The starting design is a 74-residue helical minibinder against RhaS, an HTH-type transcriptional activator from Paracoccaceae (the target sequence may cover just one domain). Its position on the target cannot be predicted with confidence.

Starting design: SEERRRKIRRVRRLKDRMVEILAKLKAEMTGRSYEEELREVRANAEKAFEEVKRSGDFSIKEALGLFLLYVAQQ

Target: MADFAAKLGVTPTHLTRVCKTACGFTAAELLTQHSLQRARRMLEDDGLKAVDIAKQLGFSTPAYFTRFIKTHASATPSELRNQAKAARLAAAR

Predicted structure:
């Protein structure tokens, strides 16, 4: 979050204020949901291992990636993959 | 569908508000004019919005997260 705010040329406090004022969410919430969306899309691909997804998304270790998914999706990466694949199959019918 | 069109309109409204507030903040902090900051922030936000319009299904939070990513790229 701090690195992201610096790229914008604002403080983290100001960035959260912008997001809360504009849409009612914190900047951290918005960035978390974007990362989670990317993870879900990558997990739909049976050929991508969780370790490789973690690396591509910039997690320092697969363990941090697993914790991120458990924290924000209330599921393991394997469970989230199964959910995403089931949802894709349902949408394709 | 009408639901998708309503969602896209809501994302546009929220994105426009974020752009205005962010441009004002950046102008205050940098000393550059609001119009200069607005032009730059808006241009990047519109790129993200075009991607959202091309996307499949999305949540409001997911779309707004993409806007933040694009405006940070300069």
């Amino acid at each position: 979050m701090a690195d992201f705010a610096a790229k914008l040329g604002v403080t983290p406090t100001h960035l959260t204020r912008v997001c809360k004022t504009a849409c009612g969410f914190t900047a951290a919430e918005l960035l978390t949901q974007h990362s989670l969306q990317r993870a879900r899309r990558m997990l739909e691909d049976d050929g991508l291992k969780a370790v490789d997804i973690a690396k591509q998304l910039g997690f320092s270790t697969p363990a941090y990636f697993t914790r991120f998914i458990k924290t924000h999706a209330s599921a393991t990466p394997s469970e989230l993959r199964n959910q995403a694949k089931a949802a894709r199959l349902a949408a394709a019918r | 569908s009408e639901e998708r069109r309503r969602k896209i309109r809501r994302v546009r409204r929220l994105k426009d508000r974020m752009v205005e507030i962010l441009a004002k903040l950046k102008a205050e902090m940098t000393g550059r004019s609001y119009e200069e900051e607005l032009r730059e922030v808006r241009a990047n936000a519109e790129k993200a919005f075009e991607e959202v319009k091309r996307s499949g299904d999305f949540s409001i939070k997911e779309a707004l997260g993409l806007f933040l990513l694009y405006v940070a790229q300069q």

All structures and effects described here are computed, with each design judged at its predicted interface, and none is measured. Each step mutates the template, meaning the best design so far, and is compared with it.

Step 1 is K61N, in helix 3 of the binder. With the starting design unplaced, K61 has no known partner on the target. Predicted affinity is lower, and the template keeps its lysine. The mutation trades a long, positively charged side chain for a short, neutral one that is less suited to a helix, but the variant has no reliable placement either, so contacts cannot explain the result.

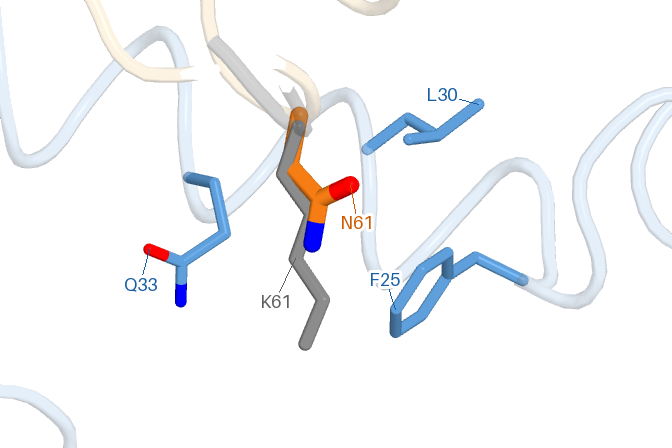
K61N near target F25, L30 and Q33, with the old side chain in gray, the new one in orange and the target's residues in blue. These views use one predicted model apiece and draw its polar contacts as dashes; the text counts only contacts that most of the models share.

Step 2 makes I21L in binder helix 1, where the isoleucine likewise has no contacts that can be trusted. The variant is predicted to bind more tightly and becomes the template. The binder now takes up a defined position, with its L21 resting against target V18, T21 and A22. Leucine and isoleucine are the same size, so shape is the likely cause. Leucine branches farther from the backbone, which suits a helix and may let it lie more easily over these small target side chains.

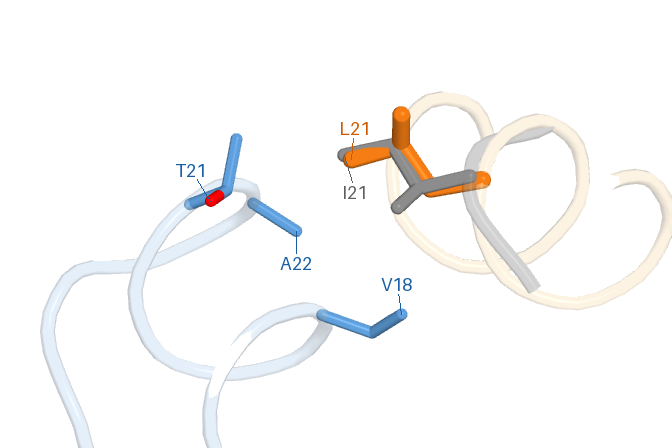
I21L beside target V18, T21 and A22.

In step 3, V71A shortens a helix 3 side chain that only grazes target L8. Predicted affinity is essentially unchanged, and V71 stays. The alanine makes the same glancing contact, which suggests that the valine's extra methyl groups contribute little in this template.

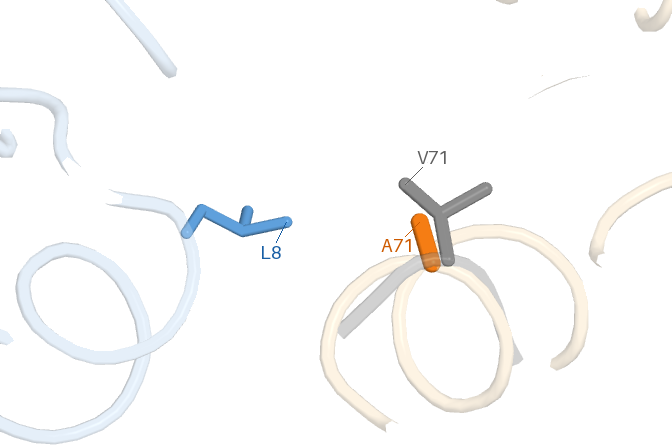
V71A next to target L8.

Step 4, L69A, cuts back a helix 3 leucine that lies against target F4, L31 and H34. The modelled interaction gets stronger, and the mutation is carried forward. Binder A69 keeps only the contact with target H34, so the design improves while this position touches less. One reading is that leucine is too large here and keeps the rest of the helix from settling onto the target.

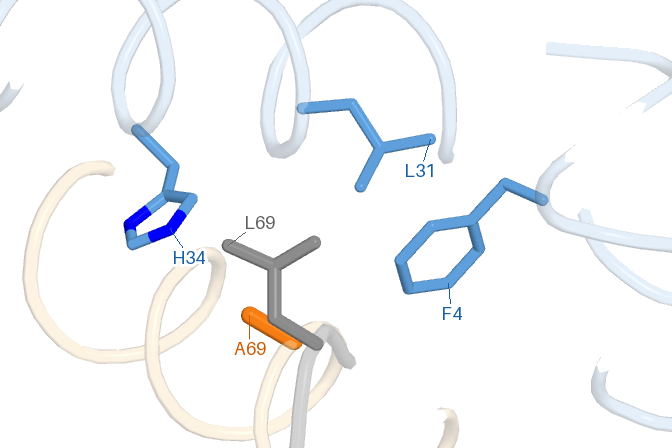
L69A with target F4, L31 and H34.

Step 5 combines M18L/S59T/L66K. In the binder, M18 on helix 1 touches target A22, S59 lies in a loop with no lasting target contact, and L66 on helix 3 meets target H34. Together the mutations are expected to help, and all three enter the template. Binder L18 reaches target C19 as well as A22, T59 still has no consistent partner, and K66 remains against target H34. Elsewhere, binder R17 gains a hydrogen bond to the backbone of target A22 and binder L64 picks up target F25, while binder L21 leaves target V18. Leucine may fill the nonpolar space at position 18 more snugly than the flexible methionine, and lysine can offer the histidine its hydrocarbon stem while keeping its charge in water. The gain cannot be assigned to any one mutation.

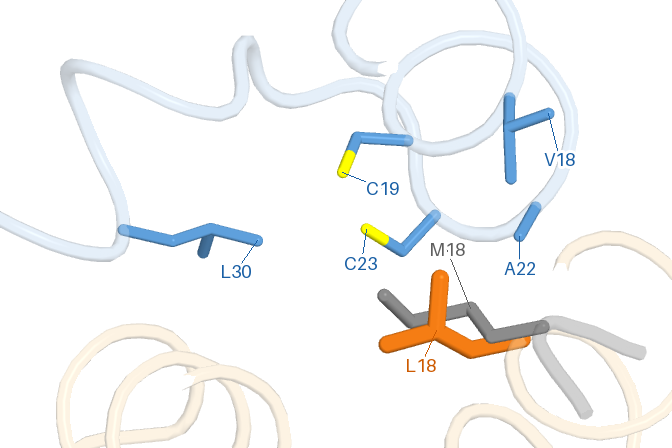
M18L among target V18, C19, A22, C23 and L30.

Step 6 is L64A, at a helix 3 position that contacts target C23, F25 and L30. The modelled interaction is about as strong as before, and the template keeps L64. The alanine still touches target C23 and L30 but no longer F25, and contacts shift around it. Binder L21 regains target V18, binder T30 meets target G9, and binder K61 moves from target L30 to E29. Binder L18 loses target C19, and binder E62 loses its hydrogen bond to target Q37. A small repositioning may make up for the missing bulk.

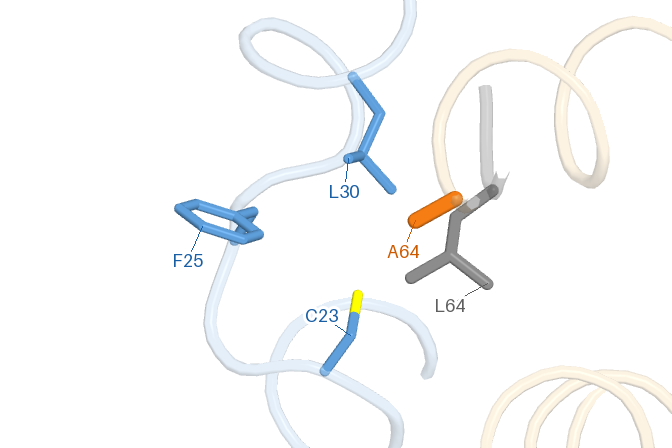
L64A facing target C23, F25 and L30.

Step 7 brings L25F to helix 1, replacing a leucine that sits on target V10, H14 and V18. This variant is predicted to bind more weakly and is set aside. The phenylalanine holds on to target H14 and V18 but loses V10. A flat, rigid ring probably follows this surface less well than a branched aliphatic side chain does.

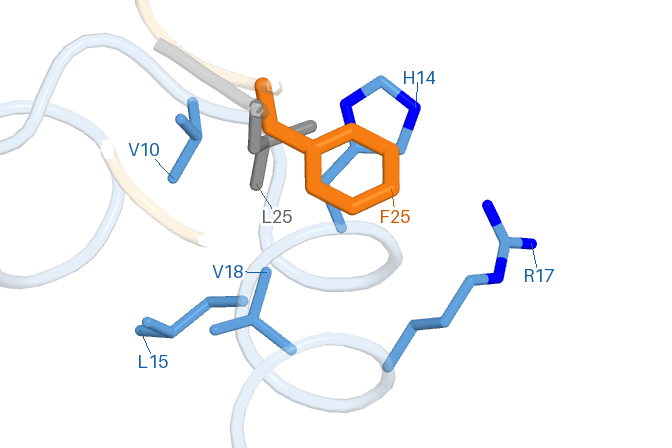
L25F with target V10, H14, L15, R17 and V18.

In step 8, F58L changes a binder loop residue that just brushes target Q37. There is no real change in predicted affinity, so F58 remains. The leucine makes fuller contact with target Q37, but binder E62 loses its hydrogen bond to that same glutamine. The gain and the loss may cancel out.

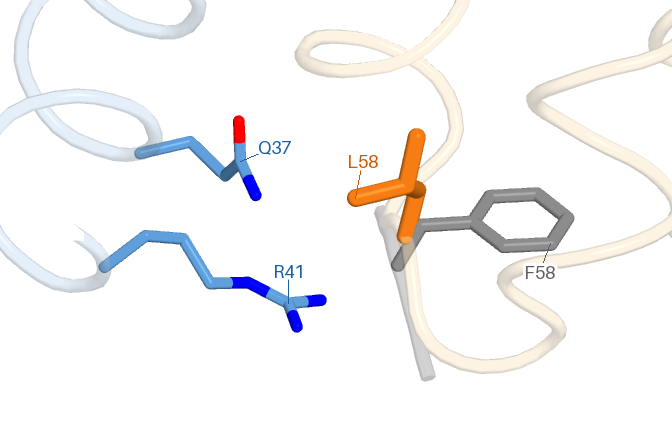
F58L near target Q37 and R41.

Step 9, L18Y, returns to the helix 1 leucine that nestles against target C19 and A22. Predicted affinity is far lower, and L18 is retained. The binder can no longer be placed reliably, so there are no new contacts to inspect. Methionine and leucine both fit at this position, which suggests that the space beside these small target residues cannot take a bulky ring with a polar hydroxyl.

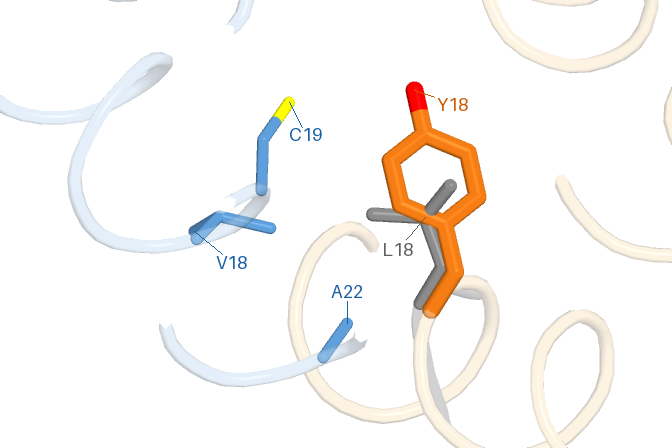
L18Y beside target V18, C19 and A22.

Step 10 is L25W, again at the binder leucine that spans target V10, H14 and V18. The modelled interaction gets much weaker, and the template is unchanged. Like phenylalanine, tryptophan touches target H14 and V18 and misses V10, and a new contact between binder L18 and target V18 does not make up the difference. The larger ring does more harm, consistent with a site that has room for leucine and little more.

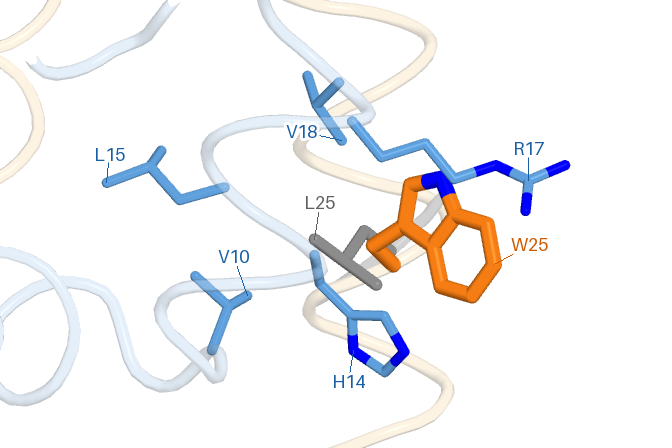
L25W with target V10, H14, L15, R17 and V18.

Step 11 makes L21V/G65A/A72V. Binder L21 on helix 1 contacts target T21 and A22. On helix 3, G65 lightly touches target L30, L31 and H34, and A72 sits against target F4 and L8. The combination is expected to hurt badly and is not kept. The variant has no dependable position on the target. Valine at 21 restores the branching next to the backbone that isoleucine has, while the other mutations add bulk where helix 3 runs close to the target. Any of these could be responsible, and this step does not separate them.

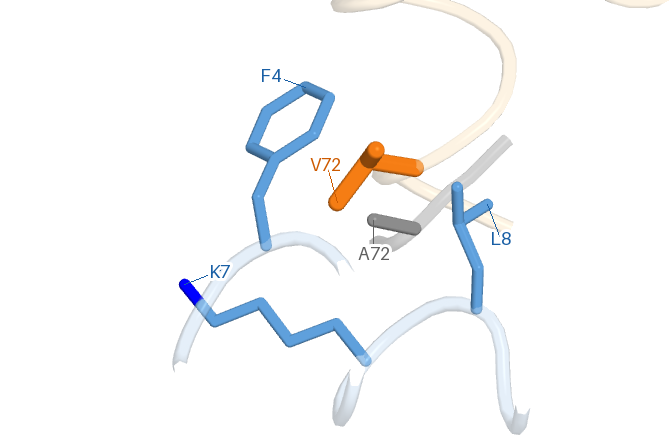
A72V next to target F4, K7 and L8.

Step 12 is V71K, at the helix 3 valine that in the current template rests on target L8. The design is predicted to bind far more weakly, so V71 stays. The prediction no longer settles on a placement. Since alanine is tolerated here in an earlier template, losing the valine is unlikely to be the whole cause. More probably, a long, charged side chain is unwelcome beside the target's nonpolar leucine.

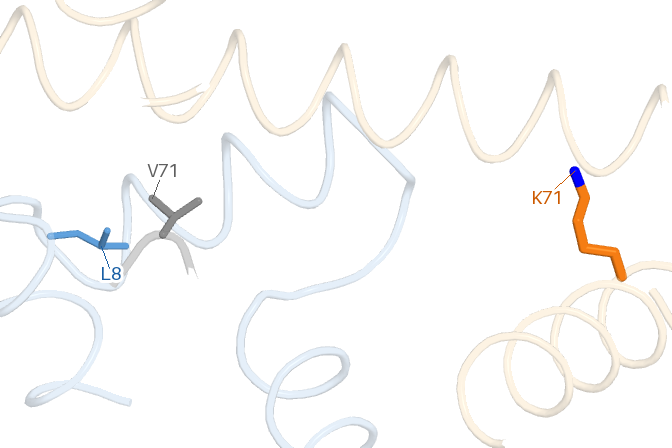
V71K near target L8, with the variant laid onto the earlier design's pose.

In step 13, K26Y replaces a helix 1 lysine that donates a hydrogen bond to the backbone of target L8. Predicted affinity is lower, and the lysine is kept. The tyrosine also hydrogen-bonds to that backbone and adds side-chain contact with target L8 and V10. Along the helix, however, binder L25 loses target V18 and binder M29 loses target H14, although binder L22 gains target V18. The ring may be nudging helix 1 out of its preferred seat, costing more than its own contacts return.

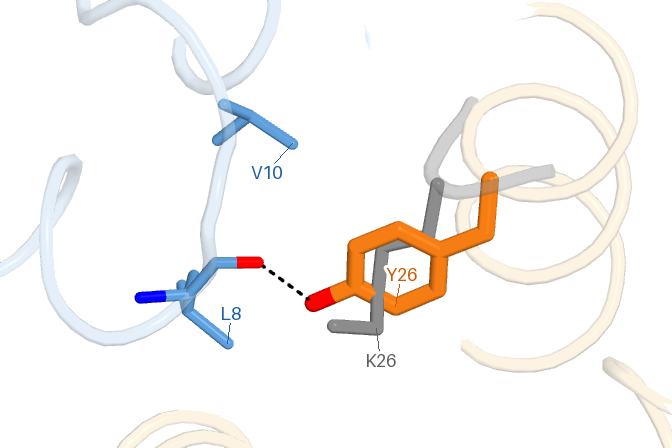
K26Y with target L8 and V10.

Step 14, A69V, enlarges the helix 3 alanine that touches target H34. The variant is predicted to bind more tightly and takes over as the template. Binder V69 has the same partner, so the contacts alone do not explain the gain. Taken with step 4, it suggests a preferred size: valine may cover the histidine better than alanine without reaching toward target F4 and L31, as leucine does.

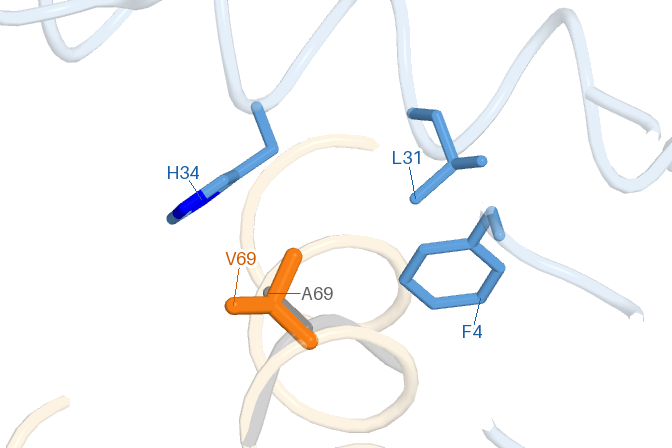
A69V with target F4, L31 and H34.

Step 15 puts E62V/L68I/V71L into helix 3. Binder E62 lies along target Q33 and Q37 and hydrogen-bonds to Q37, L68 is surrounded by target F4, C19, A27, L30 and L31, and V71 touches target L8. The modelled interaction gets weaker, and none of these is adopted. Binder V62 stays against both glutamines but cannot form the hydrogen bond, I68 keeps only target L30, and L71 still meets target L8. Nearby, binder L18 trades target C19 for V18, binder L21 gains target V18, and binder L22 gains target V10. Binder L25 loses target V18, and binder K61 loses target L30. The poorly filled pocket at 68 and the lost hydrogen bond are both plausible causes, though neither is tested alone.

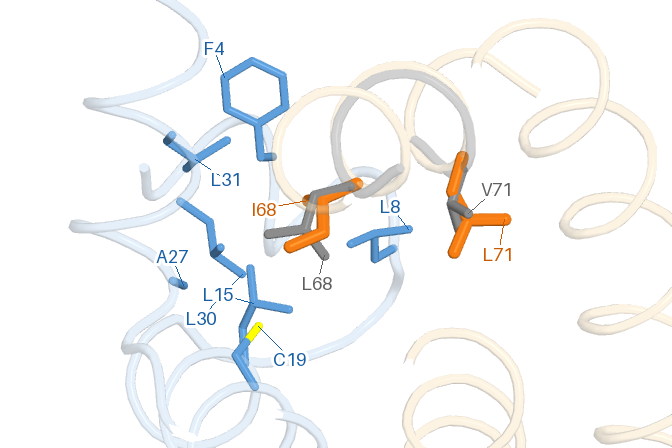
L68I/V71L among target F4, L8, L15, C19, A27, L30 and L31.

Step 16 is K66V/L68W/V71K, also in helix 3. Binder K66 contacts target H34, L68 fills the pocket lined by target F4, C19, A27, L30 and L31, and V71 lies on target L8. Predicted affinity is much lower, and the template stands. No trustworthy placement remains. Tryptophan may well overfill the pocket, but V71K has a similarly severe effect by itself in step 12, so little can be concluded about the other two mutations.

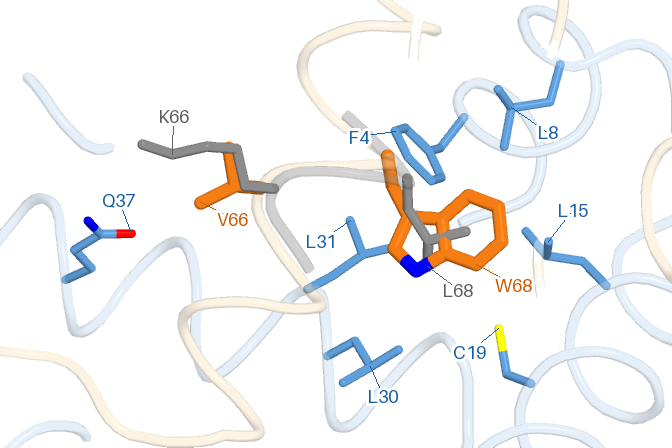
K66V/L68W with target F4, L8, L15, C19, L30, L31 and Q37.

The best design overall is the template from step 14, which carries M18L/I21L/S59T/L66K/L69V relative to the start. It is predicted to bind far more tightly than the starting design, and its interface is modelled with confidence.

Final design: SEERRRKIRRVRRLKDRLVELLAKLKAEMTGRSYEEELREVRANAEKAFEEVKRSGDFTIKEALGKFLVYVAQQ

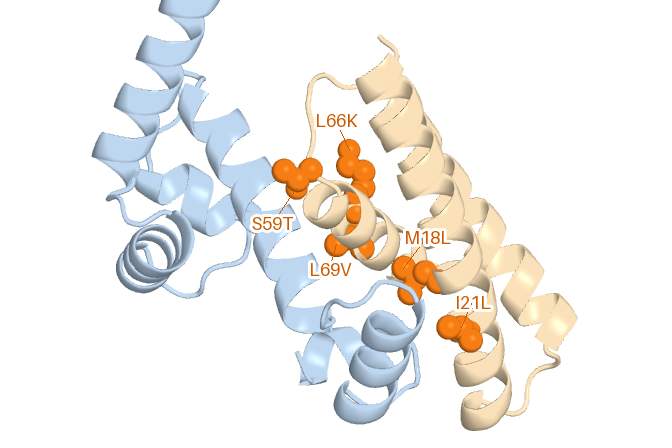
The whole final complex, with the target in pale blue, the binder in pale orange and the side chains that differ from the start as orange spheres.

For this target, the predictions favor two binder helices that lay mostly aliphatic side chains on a largely nonpolar surface. On helix 1, they favor leucine at 18 against target C19 and A22, at 21 against target T21 and A22, and at 25 across target V10, H14 and V18. Binder L14, R17 and M29 extend this face, and lysine is preferred to tyrosine at 26 for the hydrogen bond to the target L8 backbone.

On helix 3, binder L68 occupies the pocket formed by target F4, C19, A27, L30 and L31, and small residues at 65 and 72 sit close to the target, though all three are only varied in combination. Valine is favored at 69 against target H34, and a small nonpolar residue at 71 beside target L8. Binder K61, E62 and K66 supply long polar side chains near target Q33, Q37 and H34, while position 64 tolerates alanine and position 58 tolerates leucine. The predictions argue against aromatic rings at 18, 25 and 26, isoleucine at 21, leucine at 69 and lysine at 71. Throughout, they favor a side chain that fits its space over one that simply touches more of the target.